The target was a GIY-YIG domain-containing protein, with the sequence: MFYYVYVLQSEKDKKFYVGYTSNLKERIKKYNAGGVKSTQNRRPLKLIYFEGCLNIDDALRREKYLKTTYGKRYIKKRLKNYLIDIF

The starting binder was a nanobody, numbered sequentially along its chain: EVQLLESGGGEVQPGGSLRLSCAASGFTLSLIAMSWYRQAPGKQREWVSTIMRDGRTYYAESVKGRFTISRDNAKNTLYLQMSSLRAEDTAVYYCARFESNDEPPDNPSEVAVWGQGTLVTVKP

Folding the sequences together gives this model.
Amino acid sequence: MFYYVYVLQSEKDKKFYVGYTSNLKERIKKYNAGGVKSTQNRRPLKLIYFEGCLNIDDALRREKYLKTTYGKRYIKKRLKNYLIDIF
Amino acid sequence: EVQLLESGGGEVQPGGSLRLSCAASGFTLSLIAMSWYRQAPGKQREWVSTIMRDGRTYYAESVKGRFTISRDNAKNTLYLQMSSLRAEDTAVYYCARFESNDEPPDNPSEVAVWGQGTLVTVKP
Repeated sequence: MFYYVYVLQSEKDKKFYVGYTSNLKERIKKYNAGGVKSTQNRRPLKLIYFEGCLNIDDALRREKYLKTTYGKRYIKKRLKNYLIDIF
Repeated sequence: EVQLLESGGGEVQPGGSLRLSCAASGFTLSLIAMSWYRQAPGKQREWVSTIMRDGRTYYAESVKGRFTISRDNAKNTLYLQMSSLRAEDTAVYYCARFESNDEPPDNPSEVAVWGQGTLVTVKP
């Protein structure tokens, strides 16, 4: 099965939130229903990027990286055109 | 295959101690938040303790000062050291892996994988 690392963007503050899940649809739904304490005041949250892989440790290490300043800088470069279009 | 295997349960007198173990396979246990839960007969499963990826620990108020969560990364094993046990601690204890590293530590709906449980009985 696939394991997912994803990036949400808050429509309220425009900042990123990186997470991991094995069930992407259910996880995104939970964020926007207010079921995740760390983000409930930043809603709505939009899924703007995800990666999938077949090993959970690979996904969890990737999540850790993408949560860093370097990882978020990588995401900004990776999504340059999308982020310009919504500006 | 992802599995959690608890052991170390048994019968103990009030005031006694037990150490529960949870051997994890199929993932590296130190990469994600891990918890202990318990379920007394006829009651809902309740949160006991969590250790976060960065090593921070959290405890339910009813067990603070008596229980200690820890892990041994070389053995890929989670522990719960229980002391000063009381009759109300009698329950099946479950090892749990969370779905996320960013959730509050006390919500059972955030558990992705449950162990089979190990019974702790504190005699009256």

All structures here came from computer models, and the effects on binding were predicted from those models rather than measured.

The first design carried p.Asn107Asp in the binder's CDR3, and predicted affinity was essentially unchanged. Asn107 had only grazed target Lys30, and the aspartate found no lasting partner despite its complementary charge. Binder Glu99 also lost its hydrogen bonds to target Ser22. The starting sequence remained the working design.

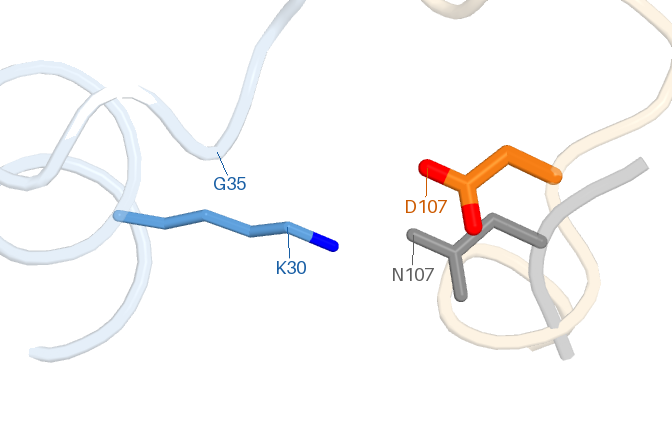
The binder mutation p.Asn107Asp, with the old side chain in gray, the new one in orange, and target Lys30 and Gly35 in blue. Here and below, any dashes link polar atoms that lie close in one sampled model; the text goes by what most predictions agree on, which may be fewer bonds.

Combining p.Asp102Asn and p.Glu103Met in CDR3 made predicted affinity much lower. Asp102 had hydrogen-bonded to target Tyr17 and formed a salt bridge with target Lys67, while Glu103 had paired with target Arg27. The variant could not be placed reliably on the target. Removing two negative charges from a basic patch was a plausible cause, though their separate effects were unknown.

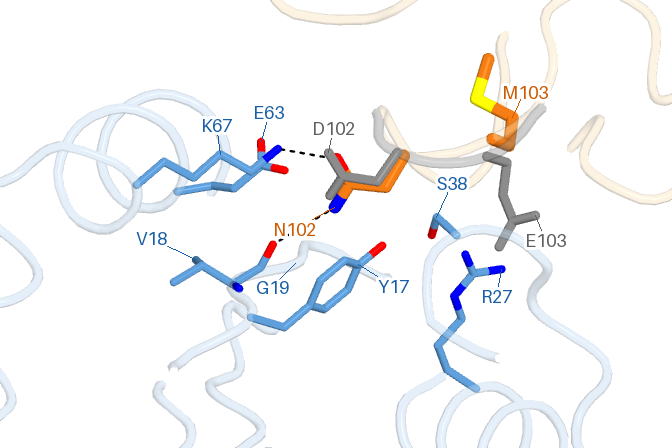
The mutations p.Asp102Asn and p.Glu103Met, shown with target residues including Tyr17, Arg27, Ser38, Glu63 and Lys67.

A design with p.Arg53Glu in CDR2 and p.Glu110Lys in CDR3 came out behind in the prediction. Arg53 had engaged a target helix, forming a salt bridge with Glu63, hydrogen-bonding to the Leu60 backbone and lying against Lys64. Glu53 held none of these contacts. Glu110 had bridged to target Arg27 and Lys30, whereas Lys110 reached the backbone of target Gly35 but brought a positive charge close to Lys30. Binder Glu99 also traded its hydrogen bonds for a salt bridge with Arg27. Either charge reversal could have accounted for the decline.

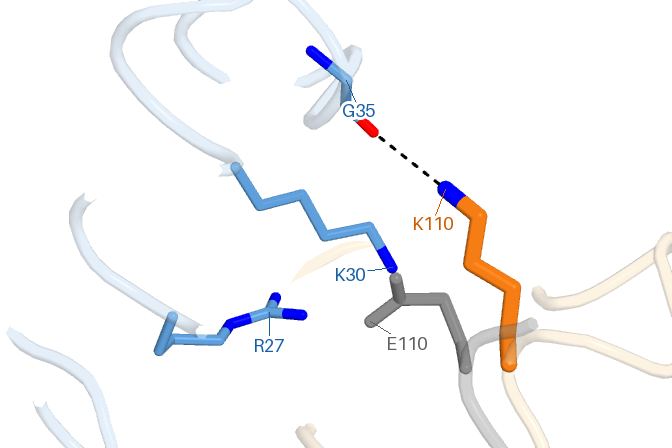
The mutation p.Glu110Lys, with target Arg27, Lys30 and Gly35.

The predicted effect of p.Pro105Thr in CDR3 was positive, and this variant became the working design. Neither proline nor threonine made a persistent contact with the target. Nearby, however, binder Asp102 gained packing against target Tyr31 and Val36, while binder Glu103 lost its contact with Val36. Proline restricts the backbone, so replacing it may have let the loop settle differently.

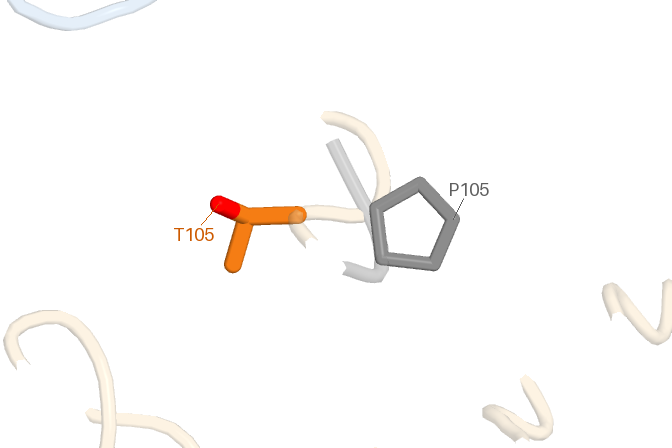
The mutation p.Pro105Thr, with no target residue near enough to be drawn.

With p.Arg53Gln in CDR2 and p.Arg97Trp in CDR3, the next design fell far behind in the prediction. Neutral Gln53 gave up arginine's contacts, including the salt bridge to target Glu63, and merely brushed target Lys67. At position 97, a marginal contact with target Ile56 became an equally marginal one with target Tyr20. Binder Glu110 also lost its bridge to target Arg27, so the large indole apparently offered little in return for the lost charge pairs.

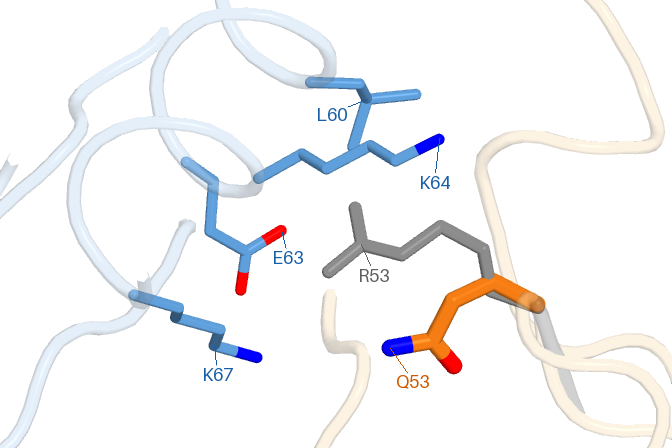
The mutation p.Arg53Gln, with target Leu60, Glu63, Lys64 and Lys67.

At the same positions, p.Arg53Tyr and p.Arg97Phe gave lower predicted affinity than the working design. Tyr53 hydrogen-bonded to target Lys67, Phe97 rested against target Ile56, and binder Glu99 and Ser100 added contacts with target Thr21 and Arg27, respectively. These gains seemed insufficient to replace arginine's hold on the helix, although the paired mutations left the cause uncertain.

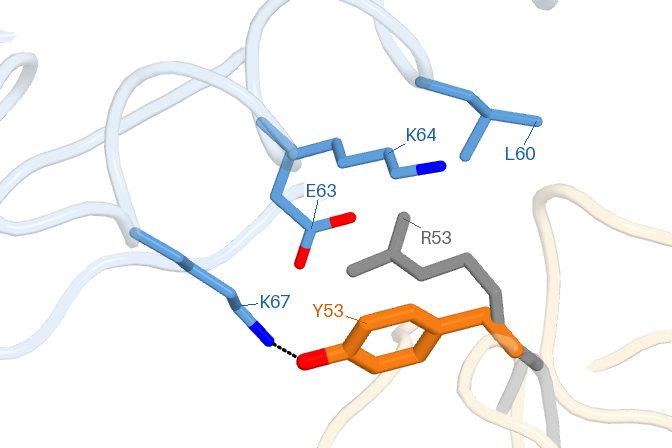
The mutation p.Arg53Tyr, with target Leu60, Glu63, Lys64 and Lys67.

On its own, p.Glu110Lys had a strongly negative predicted effect. Glutamate had paired with both Arg27 and Lys30 on a target helix, and the lysine variant yielded no dependable model of the complex. Turning attraction into repulsion was the likely reason. The contacts did not explain why the earlier design containing this mutation, made before Thr105 was introduced, had suffered less.

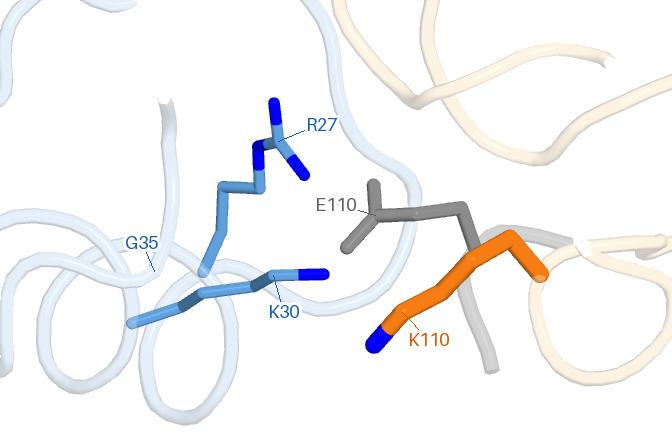
The single mutation p.Glu110Lys, with target Arg27, Lys30 and Gly35.

Pairing p.Leu31Ile in CDR1 with p.Glu99Thr in CDR3 left predicted affinity far lower. Leu31 had nestled against Asp57, Leu60 and Arg61 on a target helix, and Glu99 had hydrogen-bonded to target Thr21 and Ser22. No trustworthy binding arrangement emerged for the variant. Both new residues branch close to the backbone and may have fitted poorly, but neither could be singled out.

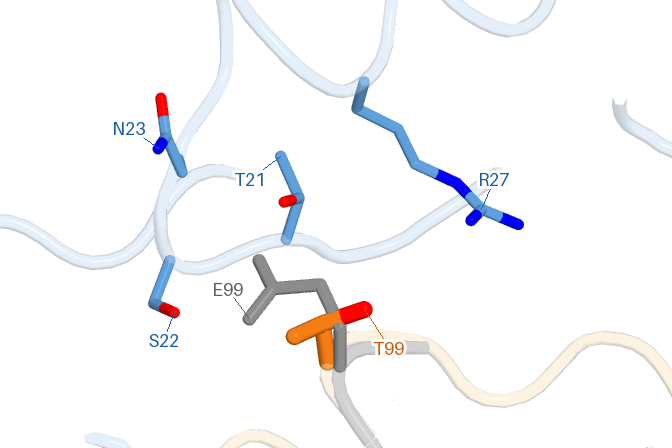
The mutation p.Glu99Thr, with target Thr21, Ser22, Asn23 and Arg27.

The CDR3 mutations p.Ser100Ala and p.Asp102Ser together came out far behind in the prediction. In the working design, Ser100 hydrogen-bonded to target Arg27. Asp102 formed a salt bridge with that same arginine and hydrogen bonds with target Tyr17 and Tyr31. Alanine lacks the hydroxyl, and serine lacks aspartate's charge and reach, so this polar network was probably disrupted. The variant's position on the target was too uncertain to show new contacts.

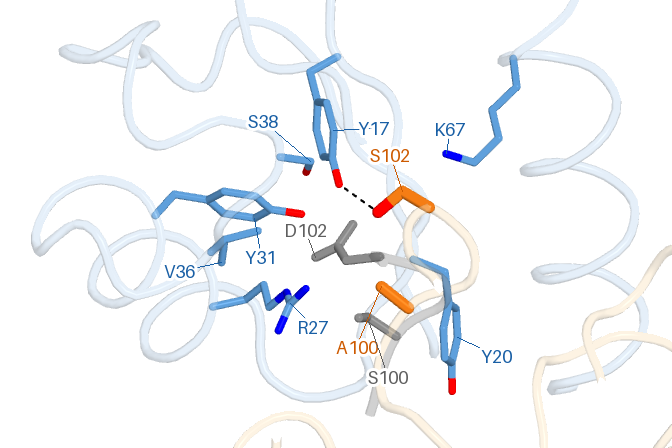
The mutations p.Ser100Ala and p.Asp102Ser, with target residues including Tyr17, Arg27, Tyr31 and Val36.

For p.Leu31Asp in CDR1 with p.Glu103Asp in CDR3, the predicted effect was sharply negative. Leu31 had supplied nonpolar packing, whereas Glu103 by then only skimmed target Lys37 and Ser38. An aspartate at position 31 would put a charge beside the target's hydrophobic Leu60 and acidic Asp57. That made it the more suspect mutation, but it was not tested alone, and the complex could not be modelled with confidence.

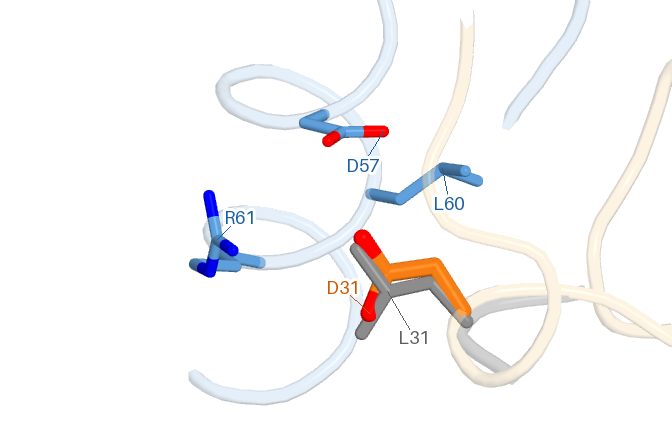
The mutation p.Leu31Asp, laid onto the earlier design's pose, with target Asp57, Leu60 and Arg61.

A design combining p.Gly26Tyr in CDR1 with p.Asn107Asp in CDR3 came out ahead in the prediction, and both mutations joined Thr105 in the working design. Tyr26, like the glycine before it, made only glancing contact with target Ile56. Asp107 just reached target Lys30, where asparagine had lacked a stable contact. Weak charge attraction or a less flexible CDR1 might have helped, but these slight contacts did not explain the gain, and Asp107 alone had made no clear difference earlier.

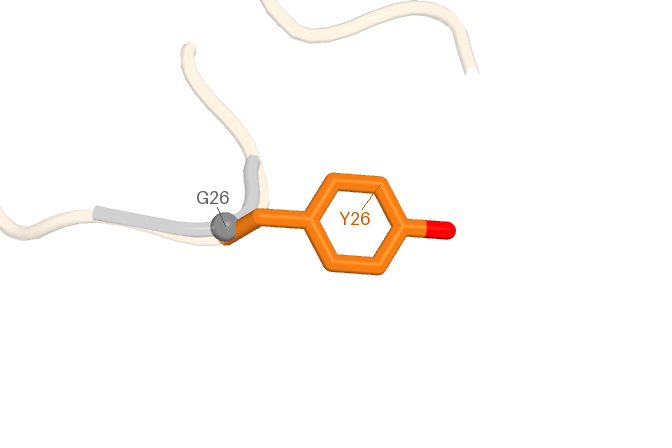
The mutation p.Gly26Tyr, with no target residue near enough to be drawn.

Introducing p.Glu99Arg in CDR3 left predicted affinity about the same, and the working design was retained. Glutamate's hydrogen bonds to target Thr21 and Ser22 gave way to faint contacts with target Tyr20, Thr21 and Glu26. Tolerance of a full charge reversal suggested that those hydrogen bonds contributed little overall, perhaps because water could satisfy the same groups.

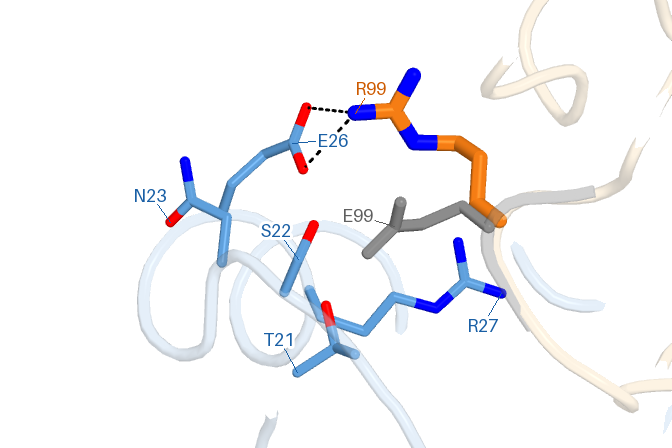
The mutation p.Glu99Arg, with target Thr21, Ser22, Asn23, Glu26 and Arg27.

With p.Phe98Ala and p.Glu99Lys in CDR3, predicted affinity was higher, and both were carried into the working design. Position 98 had no sustained target contact before or after. Lys99 gave up glutamate's hydrogen bonds and lightly touched target Tyr20, Thr21, Glu26 and Arg27. Further along the loop, binder Glu103 gained packing against target Val36 and Lys37 and a hydrogen bond to the Lys37 backbone. Binder Arg53 no longer sat near the like charge of target Lys67, though binder Ser109 lost its hydrogen bond to target Lys30. The benefit may therefore have been indirect, and it could not be assigned to either mutation.

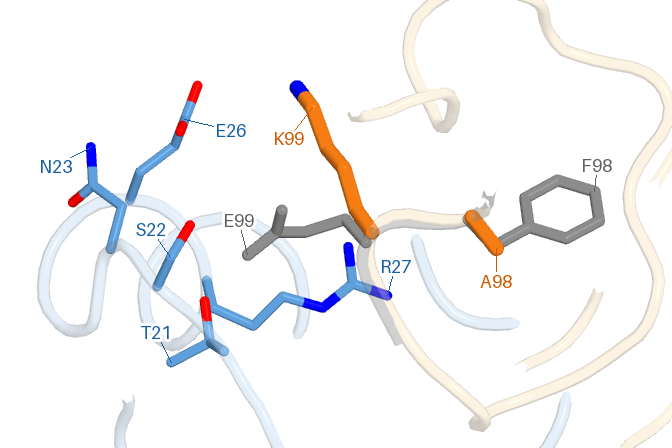
The mutations p.Phe98Ala and p.Glu99Lys, with target Thr21, Ser22, Asn23, Glu26 and Arg27.

The CDR3 mutation p.Ser100Tyr put the design far behind in the prediction. Serine had hydrogen-bonded to target Arg27, whereas tyrosine lay against it. Binder Asp102 lost its packing with target Tyr31 and Val36, and binder Arg53 lost its salt bridge to target Glu63 and sat near the positive charge of target Lys64. New contacts from binder Arg97 and Lys99 did not compensate. The ring was probably too bulky for the site.

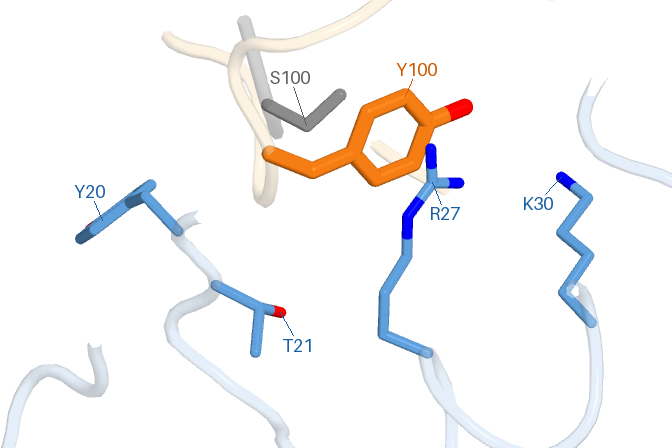
The mutation p.Ser100Tyr, with target Tyr20, Thr21, Arg27 and Lys30.

At the same site, p.Ser100Gln also gave much lower predicted affinity. Glutamine likewise replaced the hydrogen bond to target Arg27 with packing. Binder Arg53 again lost its bridge to target Glu63, while binder Asp102 lost its packing with target Tyr31 and came near the negative charge of Glu63. Similar disruption by two different larger residues suggested that polarity was not enough here and that small size mattered.

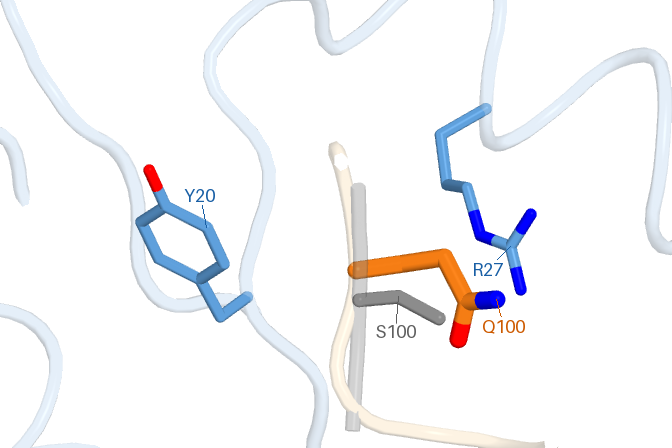
The mutation p.Ser100Gln, with target Tyr20 and Arg27.

Together, p.Thr28His in CDR1 and p.Glu110Gln in CDR3 had a large negative predicted effect. His28 preserved threonine's backbone and side-chain hydrogen bonds to target Asp57 and added packing. Gln110 kept only a tenuous contact with target Arg27 and Lys30 in place of the salt bridges, and binder Asp102 lost its packing with target Tyr31. The missing charge at position 110 was the likelier cause, consistent with the lysine variants, though a cost from histidine could not be excluded.

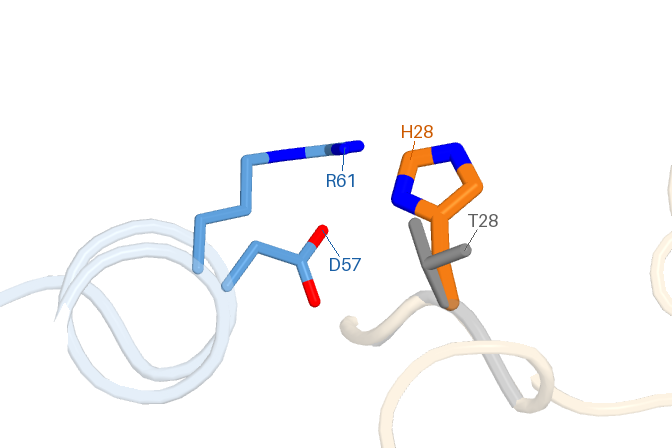
The mutation p.Thr28His, with target Asp57 and Arg61.

The best design overall carried p.Gly26Tyr, p.Phe98Ala, p.Glu99Lys, p.Pro105Thr and p.Asn107Asp. Its predicted affinity was much higher than that of the starting nanobody, and its interface was modelled with confidence. Its sequence was: EVQLLESGGGEVQPGGSLRLSCAASYFTLSLIAMSWYRQAPGKQREWVSTIMRDGRTYYAESVKGRFTISRDNAKNTLYLQMSSLRAEDTAVYYCARAKSNDEPTDDPSEVAVWGQGTLVTVKP

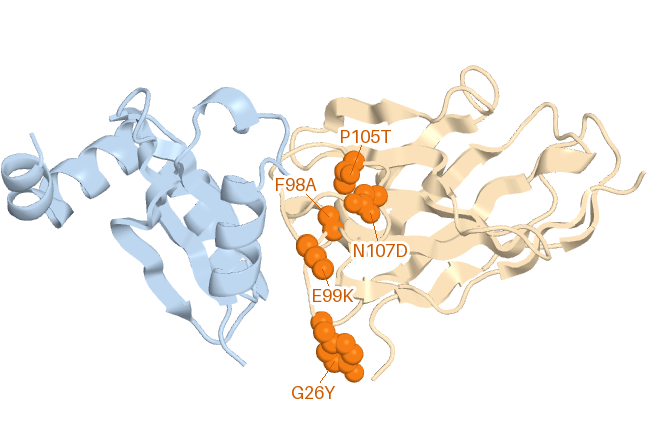
The whole final complex, with the target in pale blue, the binder in pale orange, and side chains that differ from the start as orange spheres.

Against this target, the predictions favored acidic CDR3 residues facing the basic helix: binder Glu110 paired with target Arg27 and Lys30, and binder Asp102 set among target Arg27, Tyr17 and Tyr31. They also favored a small hydrogen-bonding serine at binder position 100. Along the other contacted helix, the preferred binder had Arg53 opposite target Glu63 and nonpolar Leu31 against target Leu60, although the evidence for positions 31, 53 and 102 came only from paired mutations. The modelled interface was completed by hydrogen bonds from binder Thr28 to target Asp57 and binder Asn101 to target Glu63, hydrophobic packing by binder Ile32, and contacts from binder Glu103 to the target loop spanning Val36 to Ser38.

Predicted gains came from positions with few or dispensable contacts, through binder Thr105, Tyr26 with Asp107, and Ala98 with Lys99. The predictions argued against enlarging binder Ser100, removing or reversing the charges at positions 53, 102 and 110, and disturbing the packing of Leu31.